User: What chemical problem does this site on HypA, a hydrogenase maturation factor from Hydrogenibacillus schlegelii, pose for a nanobody?

Target: MSHEVALMGDMLNLVAEDMQKRGLSKVKKLKLRVGTFSHSVPDALEMAFEIHKAMKAPILTEESTLEIEVEEARARCVICGHEYVPDHRVALCPNCGVPGGKLIAGDAIRILSYEGV

Starting nanobody: QVQLVESGGGSVQAGGSLRLSCAASGNISNVIVMGWFRQAPGKEREGVAALLTDGGFTYYADSVKGRFTVSLDNAKNTVYLQMNSLKPEDTALYYCAAFAPVPRSGGGKPKLYTYWGQGTQVTVSA

Modelled complex:
């Protein structure tokens, strides 16, 4: 997926910048948190990582690995304030039935950490 | 199962231009990335430029940004590398590469298989 490949590239650039400050050159492990409402799926991000490895991204080696922690989405009702796990098909507050709650978690992809050498 | 044939290499003076072509044939429907690598004597092979075959993303090494352009003609299954403002440092054997997903069983992580062309020499004289 072109979206995930571009996103992975941006994340690798951020990691590379931090690694430069620390005198590190190669990533052993990259850890991400991926929200269920982030518009990306773990398999697509895993493939994007392999594509960057194949293109010989400067900080990656054949031994570099990706670890993904999935974050469940949460929403808050705009009327009653109830927090719930939203349904992609139907976005109704289970307490009061109002549609269109505000996402408060699980809508993003974040770098948790990396291990470098 | 995928065959890659490069052409367009040659000798040129610094500041000149060359256009490399790589014609792909065989079972190419699973190829998801095509691109160009190069290897100068005594150095490791390095990525130069690549693109996703379904569009949307291109990669360039920092050393070639603004000077090289990768493109794909889907009708001809041919990837091109337009090389402008060539420098002696660009002298290398240039390889076309294609990457396809390896079929996987169950919950394994994805892997890529790489097909390589034979290479075409680019020589840039001062």
């Amino acid at each position: 997926m072109s979206h995930e490949v571009a996103l992975m590239g941006d994340m690798l650039n951020l990691v590379a910048e931090d690694m430069q400050k620390r005198g590190l050159s190669k990533v052993k492990k990259l850890k991400l948190r991926v929200g269920t409402f982030s518009h990306s799926v773990p398999d697509a991000l895993e493939m994007a990582f392999e594509i960057h490895k194949a293109m010989k991204a400067p900080i990656l080696t054949e031994e570099s690995t990706l670890e993904i922690e999935v974050e469940e989405a949460r929403a808050r009702c705009v009327i009653c304030g109830h927090e719930y796990v939203p349904d992609h098909r139907v976005a109704l507050c289970p307490n009061c039935g109002v549609p269109g709650g505000k996402l408060i978690a699980g809508d993003a992809i974040r770098i948790l950490s990396y291990e470098g050498v | 199962q995928v065959q890659l044939v490069e052409s367009g290499g040659g000798s040129v003076q610094a500041g000149g231009s060359l256009r490399l072509s790589c014609a792909a044939s065989g079972n190419i429907s699973n190829v998801i990335v095509m691109g160009w690598f190069r290897q100068a004597p005594g150095k490791e092979r390095e990525g130069v430029a690549a693109l996703l075959t379904d569009g949307g993303f291109t990669y360039y090494a920092d050393s070639v940004k603004g000077r090289f352009t990768v493109s794909l003609d889907n009708a001809k299954n041919t990837v091109y590398l337009q090389m402008n403002s060539l420098k002696p440092e660009d002298t290398a054997l240039y390889y076309c590469a294609a990457f396809a997903p390896v079929p996987r069983s169950g919950g394994g992580k994805p892997k890529l298989y790489t097909y390589w062309g034979q290479g075409t020499q680019v020589t840039v004289s001062a």

Expert: The site is mostly helical and mixes greasy side chains with charged ones. Target Val5, Met47, Ile51 and Met55 offer nonpolar surface, while Asp43, Glu46 and Glu50 are acidic. A binder has to cover the former without stranding the latter away from water or a polar partner. All structures and outcomes here are computed, not measured. Numbering runs sequentially along each chain, not by an antibody scheme.

User: What happens if the binder's CDR2 takes Ala50 to Asp and Tyr59 to Ser?

Expert: The design ranks higher and becomes the reference. Asp50 lies against target Met55 as alanine does, while Ser59 only grazes that methionine, which tyrosine packs against. The contacts offer no clear explanation for the gain, and neither substitution can be credited alone.

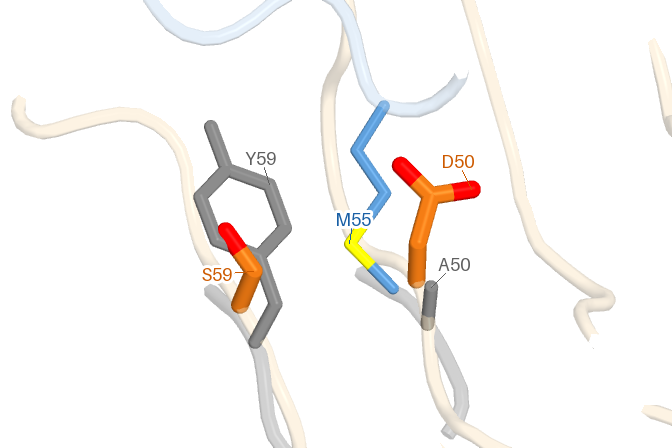
Ala50 to Asp and Tyr59 to Ser by target Met55, with old side chains gray, new ones orange and target residues blue. The close-ups each come from a single predicted structure, whose polar contacts are dashed; only those that persist from model to model count as bonds in the text.

User: And Val33 to Ala in CDR1, with Phe99 to Leu in CDR3?

Expert: It ranks about the same, so the reference stays. Alanine gives up valine's packing on target Ile51 and Met55, and binder Phe57 also loses Met55. Leu99 still covers target Ala54, suggesting that this contact may not need a ring.

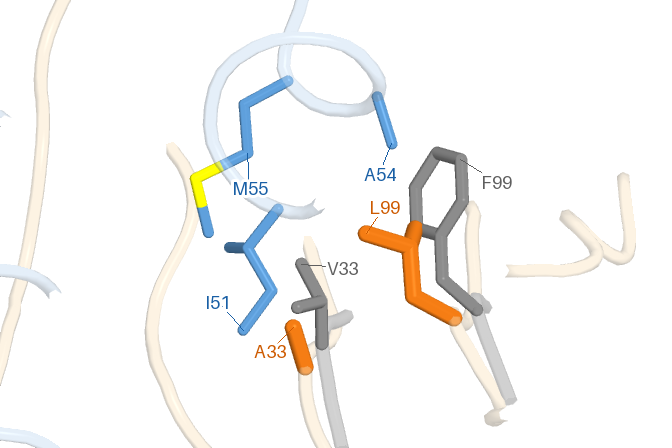
Val33 to Ala and Phe99 to Leu with target Ile51, Ala54 and Met55.

User: What about Arg104 to Met and Pro110 to Asn, both in CDR3?

Expert: These are predicted to impair binding severely. Arg104 only brushes target Asp43 in this reference, and methionine makes no steady contact. Pro110 rests on target Glu46 and Met47, whereas asparagine scarcely reaches Met47. Binder Lys109 also loses its packing on Glu46 and its hydrogen bond to the target's Leu66 backbone, so proline's rigidity may hold the loop in place.

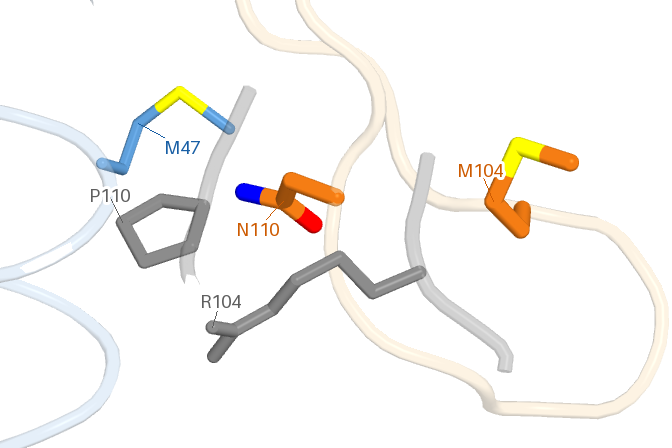
Pro110 to Asn and Arg104 to Met near target Met47, with the old binder laid onto the new pose.

User: How do Val33 to Leu and, in CDR2, Leu52 to Met fare?

Expert: The pair ranks better and is carried forward. Leu33 keeps target Ile51 and Met55, while Met52 keeps Val5 and Ile51 and trades Ser2 for Met1. Binder Asp54 gains a hydrogen bond to target Ser2, framework Phe37 reaches target Ala54, and binder Ser59 settles against Met55. The longer nonpolar side chains may together fit this greasy patch more closely.

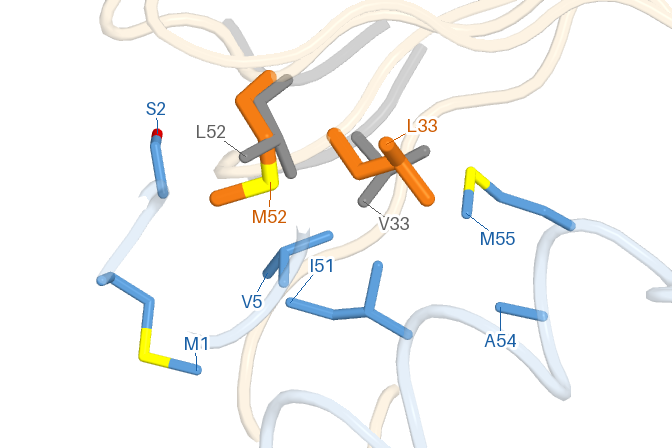
Leu52 to Met and Val33 to Leu with target Met1, Ser2, Val5, Ile51, Ala54 and Met55.

User: Suppose CDR3 takes Pro110 to Phe and Leu112 to Thr?

Expert: Expect a much weaker binder, with no reliable predicted pose. In the reference, Pro110 covers target Glu46 and Met47, and Leu112 covers Met47, Glu50 and Ile51. Phenylalanine is bulkier than proline and threonine is shorter and more polar than leucine, so either could spoil the fit along this helix.

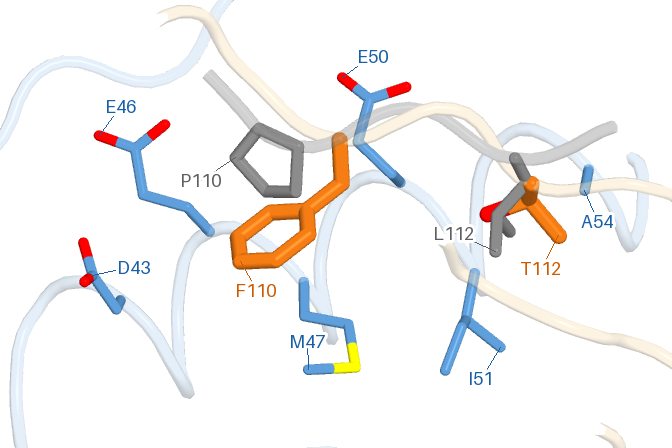
Pro110 to Phe and Leu112 to Thr with target Asp43, Glu46, Met47, Glu50, Ile51 and Ala54.

User: What of Arg104 to Val, Pro110 to Ile and Lys111 to Glu in the same loop?

Expert: The design ranks far lower and cannot be placed with confidence. In the current reference, Arg104 forms a salt bridge with target Asp43, which valine cannot make. Lys111 hardly meets target Met47, but reversing its charge near an acidic surface may be costly, as may losing the proline against Glu46 and Met47.

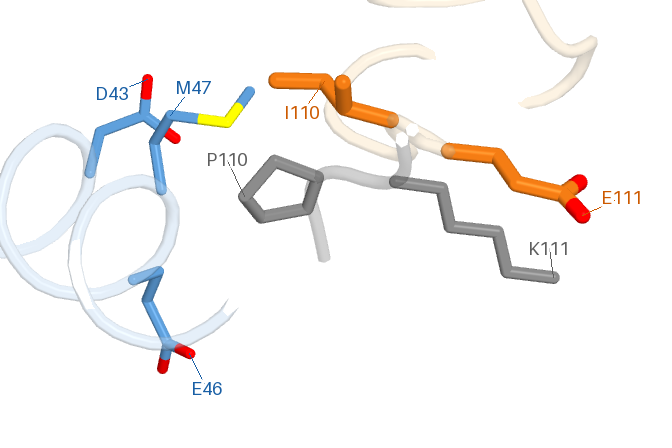
Pro110 to Ile and Lys111 to Glu by target Asp43, Glu46 and Met47, with the variant laid onto the reference pose.

User: And Leu33 to Tyr, Phe57 to Asn and Arg104 to Ser, one in each CDR?

Expert: This ranks much worse, and its pose is uncertain. The reference's Phe57 spans target Val5, Ala6, His52 and Met55, a broad surface that small, polar asparagine is unlikely to cover. Serine gives up the salt bridge to target Asp43, and tyrosine may crowd leucine's place on Ile51 and Met55.

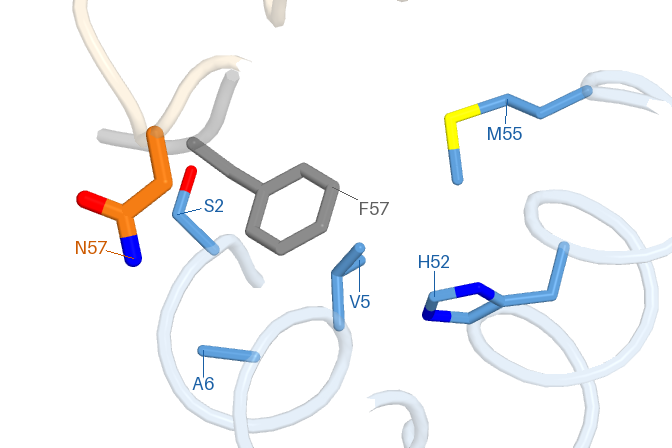
Phe57 to Asn by target Ser2, Val5, Ala6, His52 and Met55, with the variant laid onto the reference pose.

User: What if Asp50, Met52 and Pro110 all become Leu?

Expert: Predicted binding suffers greatly. Leu50 still meets target Met55, Leu52 swaps Met1 for Ser2, and Leu110 shifts from Glu46 to Glu50 while keeping Met47. Binder Ile32 gains Met47, but Leu33 loses Met55 and Phe37 loses target Ala54 and Met55. The leucines seem to disturb their neighbors' packing.

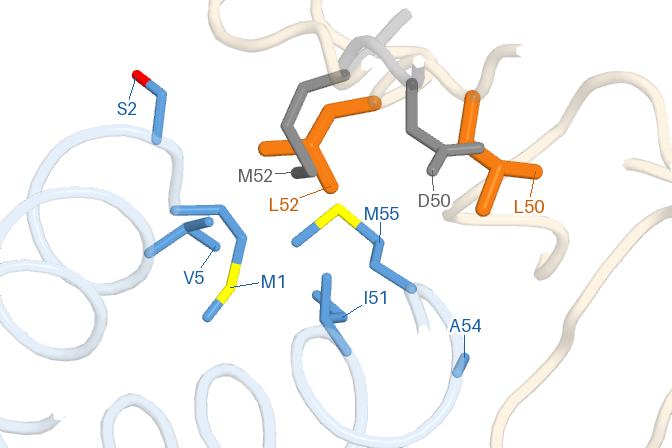
Met52 to Leu and Asp50 to Leu with target Met1, Ser2, Val5, Ile51, Ala54 and Met55.

User: How about Leu33 to Asp, Asp54 to Ser and Phe57 to Asp?

Expert: The design ranks far worse, with no trustworthy pose. Carboxylates replace two side chains that cover nonpolar target surface, including Val5, Ile51 and Met55, and burying them would probably be expensive. Binder Asp54, the hydrogen bond partner of target Ser2, is removed too.

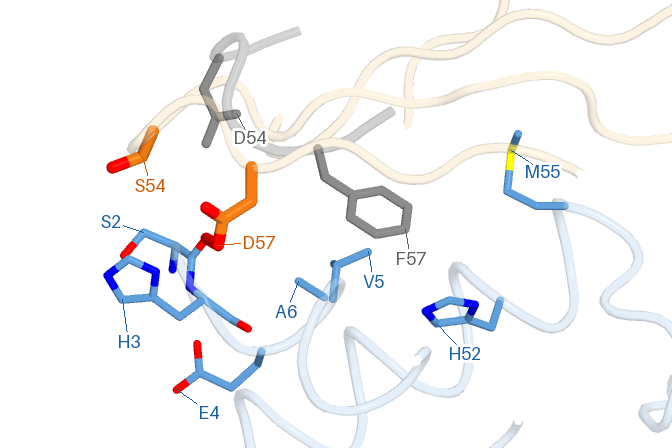
Phe57 to Asp and Asp54 to Ser with target Ser2, His3, Glu4, Val5, Ala6, His52 and Met55.

User: What do Phe57 to Met and Phe99 to Tyr do?

Expert: They are expected to give a far weaker binder. Met57 keeps target His52 and Met55 but lets go of Val5 and Ala6, while Tyr99 stays on Ala54. Binder Leu33 loses Ile51, and Phe37 loses Ala54 and Met55. A flexible chain may bridge the two helices less well than a ring, though the new hydroxyl could also matter.

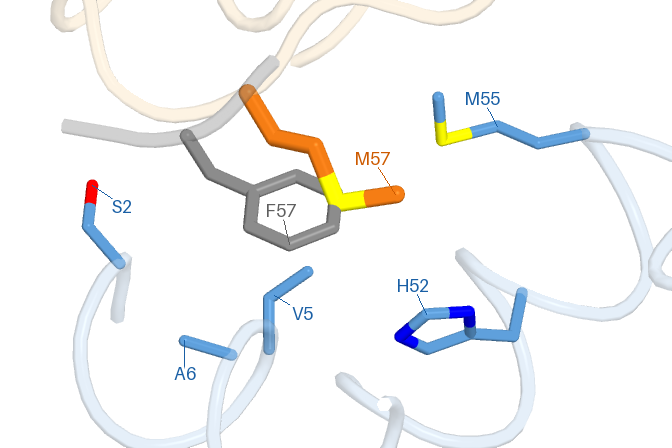
Phe57 to Met with target Ser2, Val5, Ala6, His52 and Met55.

User: And Ile32 to Leu in CDR1, with Asp50 to Arg and Phe57 to Ile?

Expert: That ranks much lower. Leu32 adds target Met47 to Ile51, Arg50 packs on Met55 and Lys56 and hydrogen bonds to Ala54's backbone, and binder Ser59 bonds to Met55's backbone. However, Ile57 only skims Val5 and Met55, and binder Phe37 loses Ala54, Met55 and Lys56. The new bonds apparently cannot repay the lost aromatic packing.

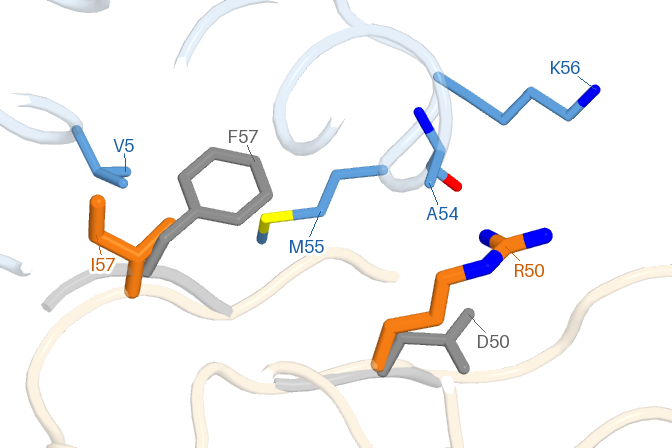
Phe57 to Ile and Asp50 to Arg by target Val5, Ala54, Met55 and Lys56, with the old binder laid onto the new pose.

User: What about Ile32 to Arg with Met52 to Ile?

Expert: The pair is predicted to impair binding sharply, leaving the pose in doubt. Both original residues rest on target Ile51, and Met52 also reaches Met1 and Val5. Arginine brings charge to that nonpolar spot, and branched isoleucine has less reach than methionine.

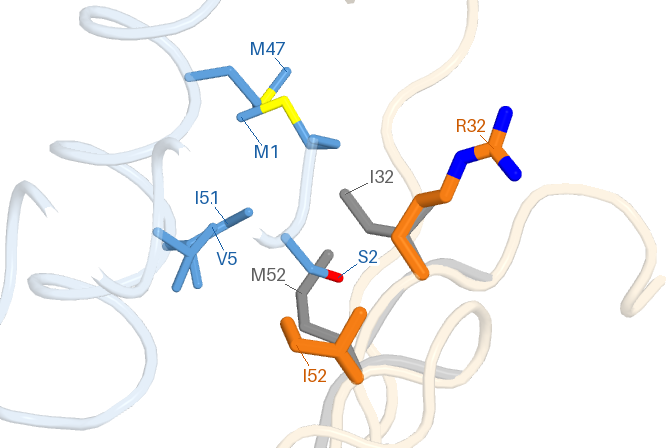
Met52 to Ile and Ile32 to Arg by target Met1, Ser2, Val5, Met47 and Ile51, with the variant laid onto the reference pose.

User: And Met52 to Ile with Gly56 to Gln in CDR2?

Expert: It ranks lower. Ile52 retains target Val5 and Ile51 but loses Met1, while binder Ile32 gains Met47. Gln56, like glycine, only brushes target Ser2. The missing Met1 contact may contribute, and this milder drop hints that Arg32 adds to the previous design's trouble.

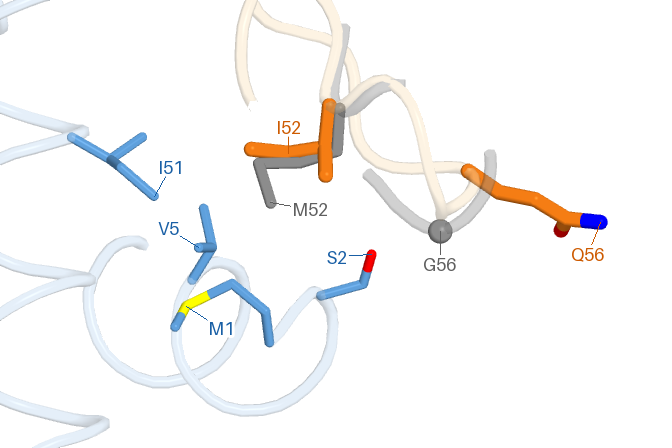
Met52 to Ile and Gly56 to Gln with target Met1, Ser2, Val5 and Ile51.

User: What follows from Leu33 to Phe, Asp50 to Thr and Ser59 to Phe?

Expert: The design ranks far worse. Phe33 keeps target Ile51 and Met55, and Phe59 keeps Met55, but Thr50 hardly reaches it. So small a contact change does not explain the drop, although two added rings might crowd that methionine.

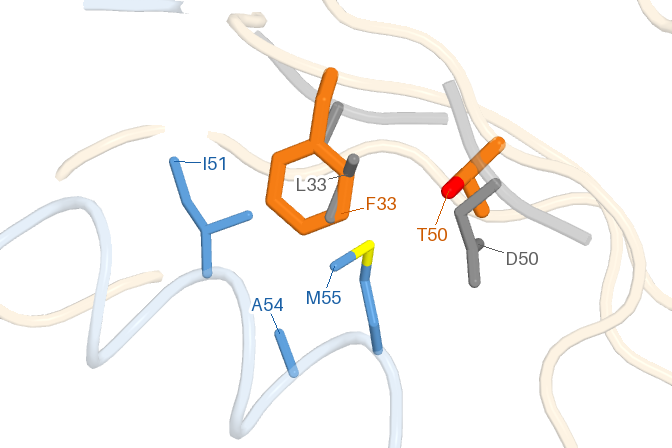
Leu33 to Phe and Asp50 to Thr with target Ile51, Ala54 and Met55.

User: And Asp50 to Ala, Gly56 to Asp and, in CDR3, Thr114 to Asp?

Expert: These are predicted to improve binding, giving a new reference. Ala50 packs on target Met55 as aspartate does, Asp56 stays at the fringe of target Ser2, and position 114 makes no steady contact either way. Removing a charge beside methionine could help, but the contacts leave the cause open.

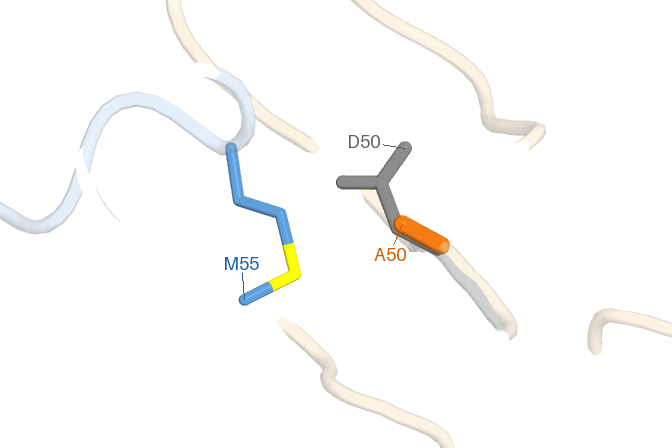
Asp50 to Ala beside target Met55.

User: Which design is best overall?

Expert: That last one, which ranks far higher than the start and has a confidently predicted interface. It carries Val33 to Leu, Leu52 to Met, Gly56 to Asp, Tyr59 to Ser and Thr114 to Asp, with Ala50 restored.

Final nanobody: QVQLVESGGGSVQAGGSLRLSCAASGNISNVILMGWFRQAPGKEREGVAALMTDGDFTSYADSVKGRFTVSLDNAKNTVYLQMNSLKPEDTALYYCAAFAPVPRSGGGKPKLYDYWGQGTQVTVSA

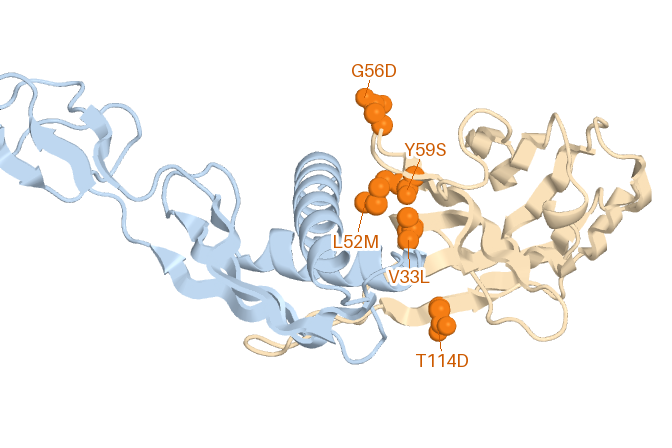
The whole final complex, with the target pale blue, the binder pale orange and side chains that differ from the start as orange spheres.

User: So what does this target want from a binder?

Expert: The predictions favor well-fitted nonpolar cover over target Ile51 and Met55, from binder Ile32, Leu33 and Phe37, with small residues at 50 and 59. They favor long, flexible Met52 reaching target Met1 and Val5, an aromatic Phe57 spanning Val5, Ala6 and Met55, and a nonpolar residue at 99 on Ala54.

In CDR3, they favor Pro101, Pro110 and Leu112 around target Met47, with positive Arg104 and Lys109 pairing with target Asp43 and Glu46.

They disfavor replacing Phe57 or Pro110, removing Arg104, putting charge at 32 or 33, and adding bulk at 50 and 59. Since every design combines substitutions, each single-position preference remains an inference.